# Side chains at a nanobody interface with CheY

A lone tyrosine sits on a helix at one site of the target, chemotaxis protein CheY from a Candidatus Lokiarchaeota archaeon. The site also takes in a second helix, strands and loops, mixing nonpolar side chains with lysines, asparagines and histidines.

Target sequence: MILVSVFIVEDDKSIQTLYKKFLDLYGFEVAGTASNGEEAVQKFKAFERKPDIILMDHRMPVKDGLKATKEILSIEQNANIIFASADKTVKQEALKLGILGFLEKPFSLEVLIEYIKNMATHKHI

Starting nanobody: QLQLVESGGGLVQAGGSMRLSCAASRNVIDYEVGWHRQAPGKQRELVAKIIYNRTNYADSVKGRFTISRDNTKNTVYLQMNSLKVEDTAVYYCAAYDMRDGEEYWGQGTQVTVSS

All structures and binding outcomes here are computed predictions, not assay measurements. Residues are numbered sequentially along each chain, not by an antibody scheme, and CDR1 to CDR3 are the binder's variable loops. Each round makes one substitution in the running best, initially the starting nanobody, and is judged against it.

## Round 1: Asp30 to Leu

Problem: What happens when Asp30, in the binder's CDR1, becomes Leu?

Solution: The substitution is predicted to diminish binding. Asp30 forms a salt bridge with target Lys91, which uncharged leucine cannot replace. That is a plausible cause, though the variant has no reliable pose.

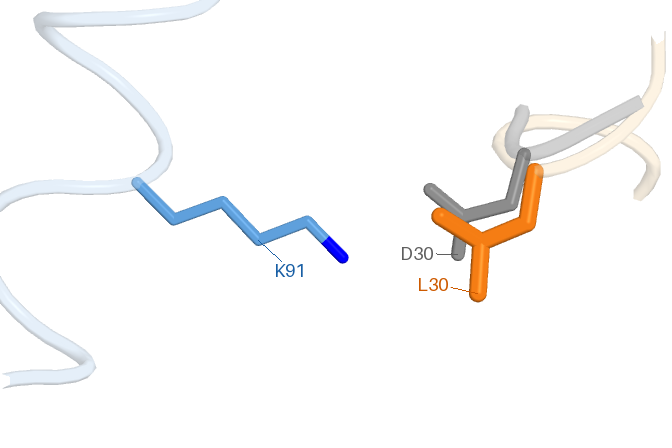
Asp30 (gray) to Leu (orange), overlaid on the earlier pose, with target Lys91 (blue). The close-ups each come from a single predicted structure, whose polar contacts are dashed; only those that persist from model to model count as bonds in the text.

## Round 2: Tyr52 to Leu

Problem: How does Leu fare in place of Tyr52 in CDR2?

Solution: This variant is expected to be a weaker binder. Tyr52 rests against target Leu95 and Leu100. Leucine may fit that nonpolar patch less well, but its placement is uncertain.

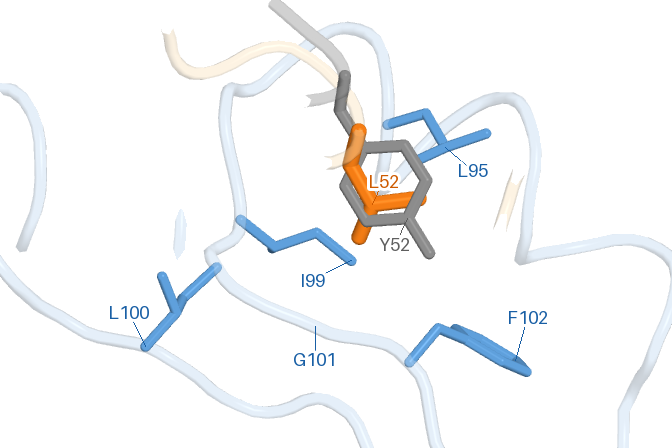
Tyr52 to Leu, with target Leu95, Ile99 and Leu100.

## Round 3: Tyr52 to Lys

Problem: What if Tyr52 becomes Lys instead?

Solution: The design is less likely to bind, by the model. No dependable pose emerges, though a charged, flexible chain probably suits the target's leucines poorly.

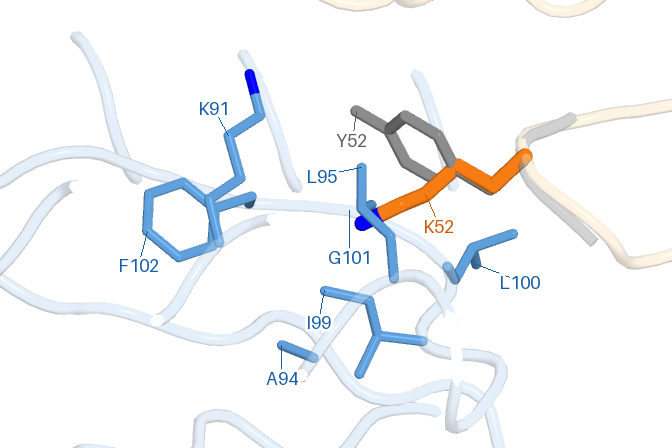
Tyr52 to Lys, overlaid on the earlier pose, with target Lys91, Leu95 and Leu100.

## Round 4: Gly101 to Tyr

Problem: What follows from changing the binder's Gly101, in CDR3, to Tyr?

Solution: The change is expected to reduce affinity. Glycine only grazes target Asn118, and the variant cannot be placed with confidence, so contacts leave this unexplained.

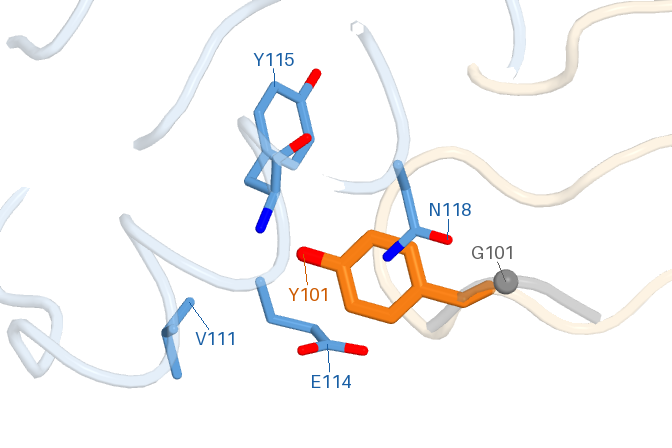
Binder Gly101 to Tyr, with target Glu114, Tyr115 and Asn118.

## Round 5: Met98 to Phe

Problem: How does Phe compare with Met98 in CDR3?

Solution: It is predicted to boost binding greatly, and the variant becomes the running best. Met98 lies against target Met119 and hydrogen-bonds through its backbone to target Asn118. Phe98 keeps these contacts and adds packing against the target's Tyr115, Asn118 and His122. Its broad, rigid ring seems to cover this largely helical surface more fully than methionine's slender chain.

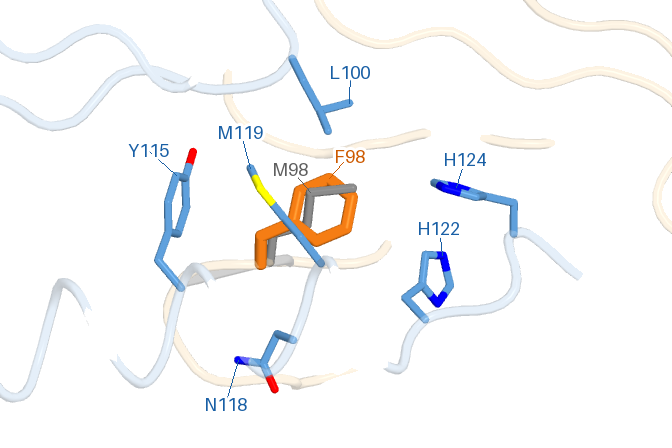
Met98 to Phe, with target Tyr115, Asn118, Met119 and His122.

## Round 6: Tyr52 to Phe

Problem: With Phe98 in place, what does changing the binder's Tyr52 to Phe do?

Solution: A much weaker binder is expected. Tyr52 now contacts the target's Leu95, Leu100 and Gly101, while the variant lacks a trustworthy pose. Only a hydroxyl is removed, and it has no modelled hydrogen bond, so the contacts do not explain so large a loss.

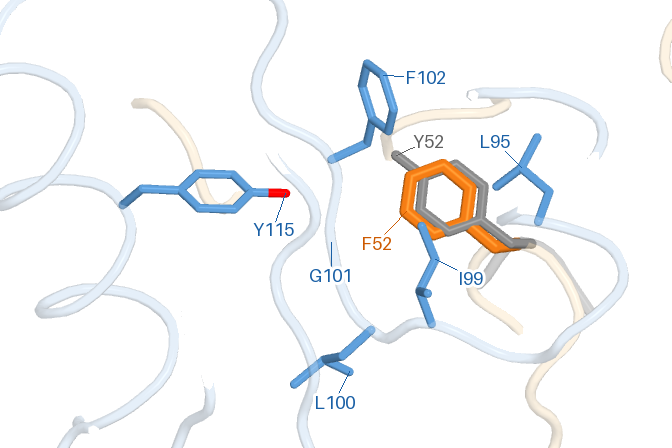
Tyr52 to Phe, with target Leu95, Leu100 and Gly101.

## Round 7: Phe98 to Asp

Problem: What is the effect of Asp in place of the binder's Phe98?

Solution: It is predicted to diminish binding sharply. The ring that spans target Tyr115, Met119 and His122 is gone, and the pose becomes uncertain. A short carboxylate is probably costly to bury where methionine or phenylalanine can sit.

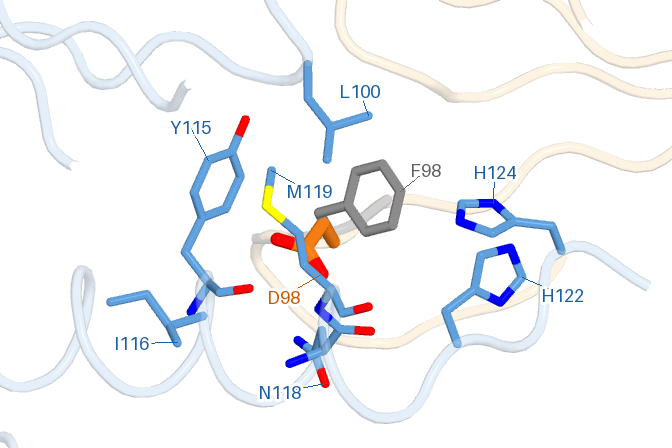
Phe98 to Asp, overlaid on the earlier pose, with target Tyr115 and Met119.

## Round 8: Tyr52 to Leu

Problem: How does Tyr52 to Leu fare in the binder carrying Phe98?

Solution: By the model, it is far less likely to bind. With no settled pose, nothing shows leucine reproducing tyrosine's packing against target Leu95 and Leu100. Phe98 does not make Tyr52 dispensable.

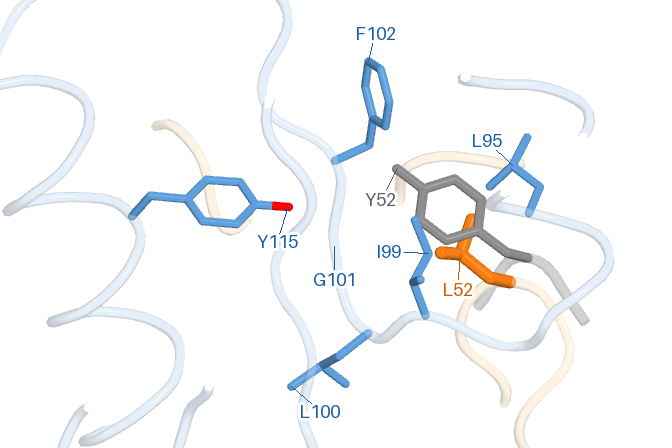
Tyr52 to Leu, with target Leu95, Leu100 and Phe102.

## Round 9: Tyr52 to Ala

Problem: What happens when the binder's Tyr52 becomes Ala?

Solution: This is expected to reduce affinity. Alanine merely brushes target Leu95 and Ile99, giving up the target's Leu100 and Gly101, although binder Ile29 gains contact with Leu95. The loss is milder than with Phe or Leu in the same background, so size alone cannot explain this position.

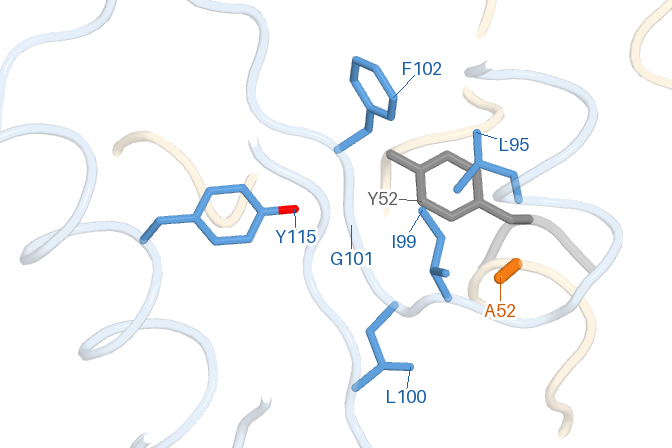
Tyr52 to Ala, with target Leu95, Ile99 and Leu100.

## Round 10: Arg54 to Met

Problem: How does Met do in place of Arg54 in CDR2?

Solution: The variant is expected to be a far weaker binder. Arg54 hydrogen-bonds to target Asn80 and the backbone of target Asn78 and Ala79, while leaning on Leu100. Methionine is long but lacks side-chain hydrogen-bond donors, which may be why no convincing pose appears.

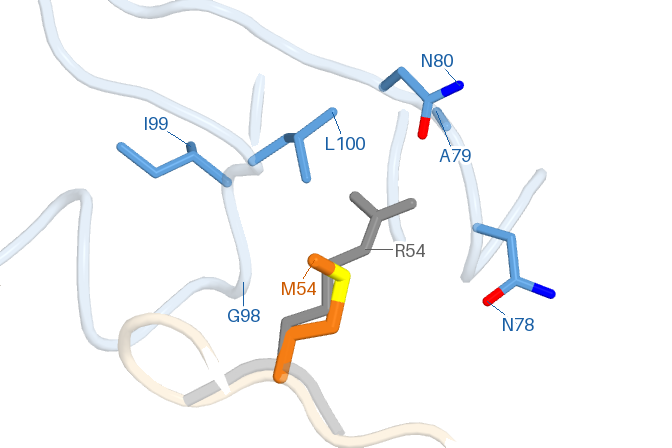
Arg54 to Met, overlaid on the earlier pose, with target Asn78, Ala79 and Asn80.

## Round 11: Gly101 to Tyr

Problem: What does Gly101 to Tyr do in the binder carrying Phe98?

Solution: It is predicted to diminish binding severely. Glycine again has only a glancing contact with target Asn118, and the variant's pose is unresolved. The cause may lie in the shape of CDR3.

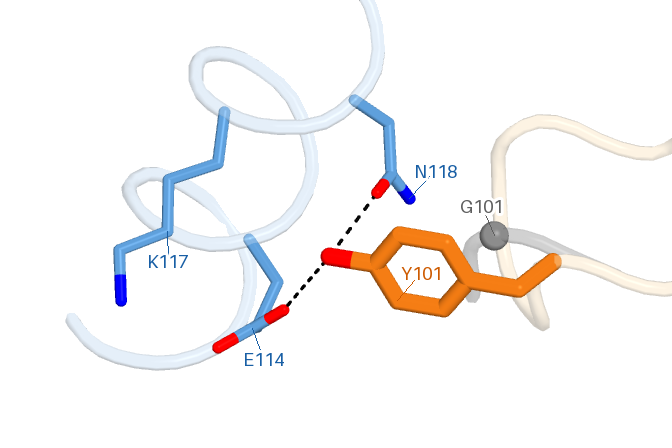
Binder Gly101 to Tyr, with target Glu114, Lys117 and Asn118.

## Round 12: Arg54 to Thr

Problem: What if the binder's Arg54 becomes Thr?

Solution: The model makes this design much less likely to bind and gives it no firm placement. Threonine can form hydrogen bonds, but is probably too short to reach target Asn78, Ala79 and Asn80.

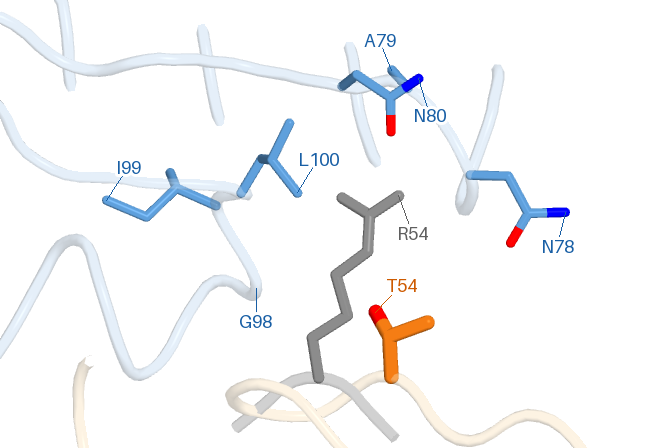
Arg54 to Thr, with target Asn78, Ala79 and Asn80.

## Round 13: Arg99 to Leu

Problem: What comes of replacing Arg99 in CDR3 with Leu?

Solution: The substitution is expected to enhance affinity greatly, and it joins Phe98 in the running best. Both side chains sit against target Tyr115, but leucine may suit that ring better because it brings no charge to strip of water.

Neighbouring shifts may also contribute. Binder Ile29 gains packing with target Leu95, binder Asn53 does so with target Lys96, and binder Tyr96 adds a hydrogen bond to the backbone of target Asn118. Phe98 loses its packing against that asparagine.

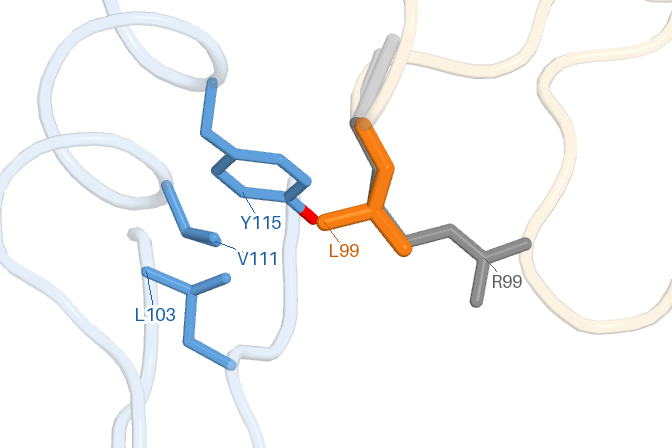
Arg99 to Leu, with target Leu103, Val111 and Tyr115.

## Round 14: Arg54 to Phe

Problem: How does Phe compare with the binder's Arg54?

Solution: It is expected to reduce affinity steeply, and the pose is unreliable. A ring might mimic arginine's packing against target Gly98 and Leu100, but not its hydrogen bonds. Together with Met and Thr, this suggests a need for both reach and a polar tip.

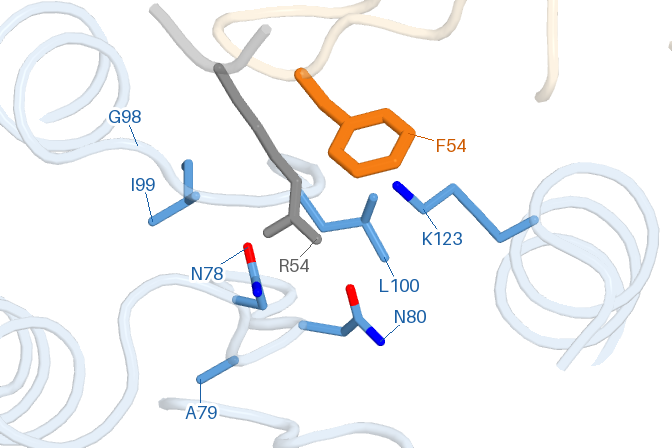
Arg54 to Phe, with target Asn78, Asn80 and Leu100.

## Round 15: Glu32 to Leu

Problem: What happens when Glu32 in CDR1 becomes Leu?

Solution: A weaker binder is expected. The hydrogen bond to target His122 gives way to simple packing, and binder Phe98 loses that histidine while regaining packing with target Asn118. Binder Tyr96 moves its hydrogen bond from Asn118's backbone to its side chain, and binder Arg54 gains one to the backbone of target Gly98. These shifts apparently do not make up for a polar partner at His122.

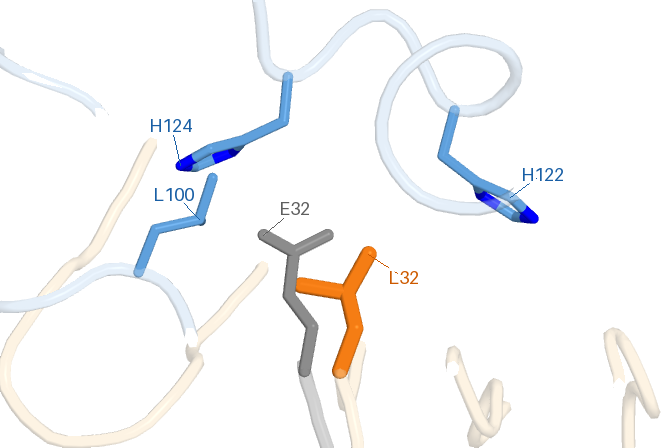
Glu32 to Leu, with target Leu100, His122 and His124.

## Round 16: Leu99 to Tyr

Problem: How does Tyr fare in place of the binder's Leu99?

Solution: Predicted binding is about the same, so the running best keeps Leu99. Tyrosine retains target Tyr115, reaches the target's Leu103 and Val111, and hydrogen-bonds to its Glu104 backbone. Meanwhile, binder Ile29 loses target Leu95, and binder Tyr52 loses target Ile99. The gains and losses may cancel.

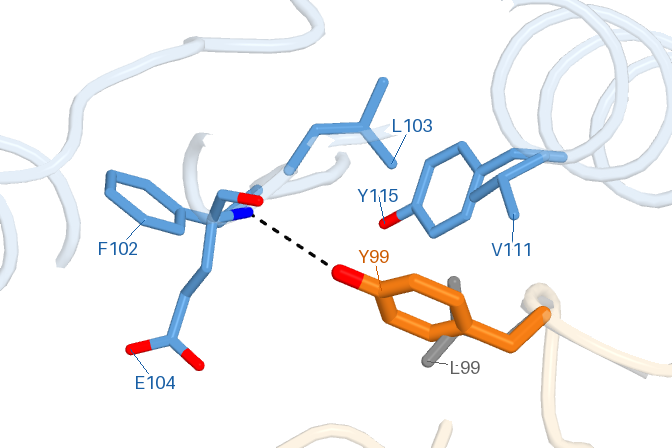
Leu99 to Tyr, with target Leu103, Glu104, Val111 and Tyr115.

## Round 17: Tyr96 to Lys

Problem: What is the effect of changing Tyr96 in CDR3 to Lys?

Solution: The variant is far less likely to bind, by the model. Tyr96 lies against target Asn118 and His122 and hydrogen-bonds to the Asn118 backbone. Lysine probably cannot match a flat ring with a fixed polar tip, though there is no secure pose to inspect.

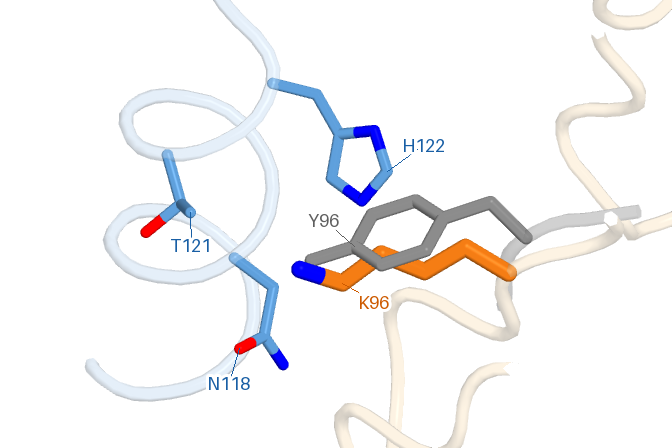
Tyr96 to Lys, with target Asn118, Thr121 and His122.

## Round 18: Gly101 to Ser

Problem: What if the binder's Gly101 becomes Ser?

Solution: The change is predicted to diminish binding greatly. Both residues only skim target Asn118, so contacts offer no explanation. Since small serine and bulky tyrosine both fare poorly, CDR3 may need a backbone shape that glycine adopts most easily.

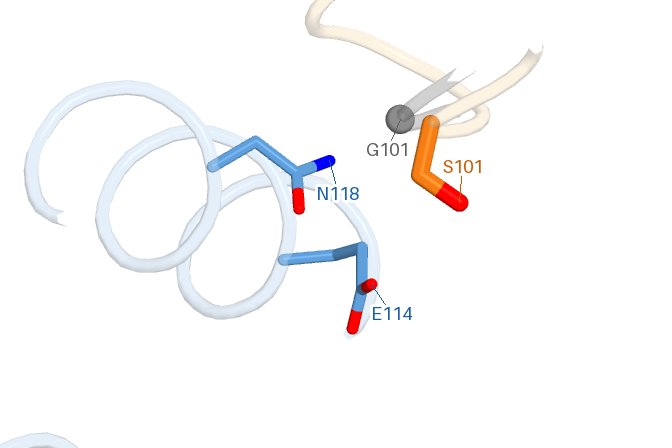
Binder Gly101 to Ser, with target Glu114 and Asn118.

## Round 19: Asn53 to Val

Problem: How does Val do in place of Asn53 in CDR2?

Solution: It is expected to enhance affinity and enters the running best. Valine still rests against target Lys96 but gives up asparagine's hydrogen bond to that residue's backbone. Binder Ile29 also loses target Leu95, and binder Phe98 loses target His122. Valine may suit the hydrocarbon stretch of Lys96, but the contacts alone do not explain the gain.

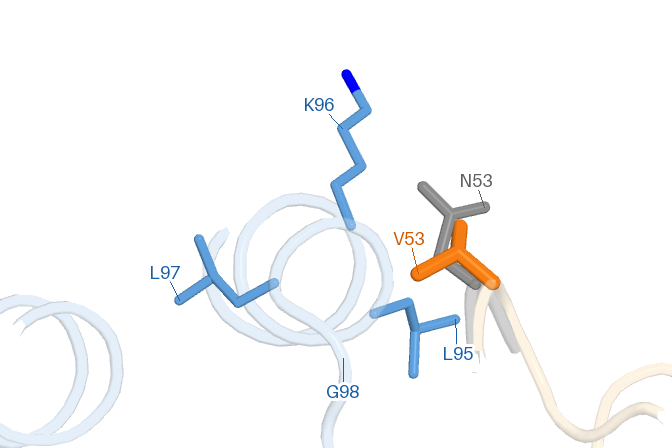
Asn53 to Val, with target Leu95, Lys96 and Leu97.

## What this target wants from a binder

The best design overall combines Met98 to Phe, Arg99 to Leu and Asn53 to Val. It is expected to be a far stronger binder than the start, and its interface is modelled with confidence.

Final nanobody: QLQLVESGGGLVQAGGSMRLSCAASRNVIDYEVGWHRQAPGKQRELVAKIIYVRTNYADSVKGRFTISRDNTKNTVYLQMNSLKVEDTAVYYCAAYDFLDGEEYWGQGTQVTVSS

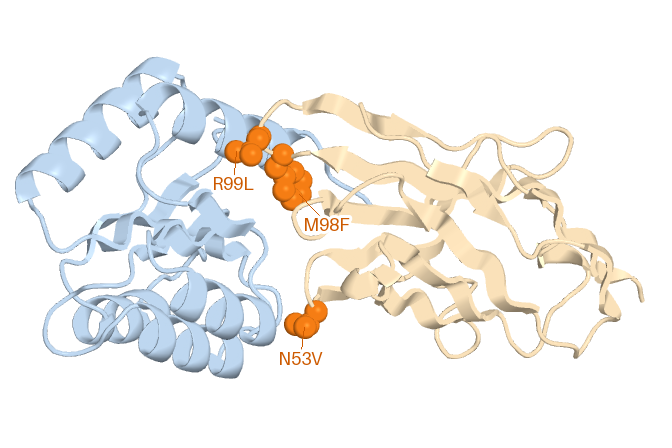
The final complex, with the target pale blue, the binder pale orange and side chains that differ from the start as orange spheres.

In CDR3, the predictions favor aromatic Tyr96 and Phe98 against the target stretch from Tyr115 to His122, an uncharged Leu or Tyr at position 99, and glycine at 101. In CDR2, they favor Tyr52 on target Leu95 and Leu100, Val53 beside target Lys96, and Arg54 reaching target Asn78 through Asn80 with hydrogen bonds. In CDR1, acidic Asp30 and Glu32 suit target Lys91 and His122.

The predictions argue against making binder positions 30, 32 or 54 nonpolar, putting charge at 52, 96, 98 or 99, and adding a side chain at 101. At position 52, they disfavor even as close a substitute as phenylalanine.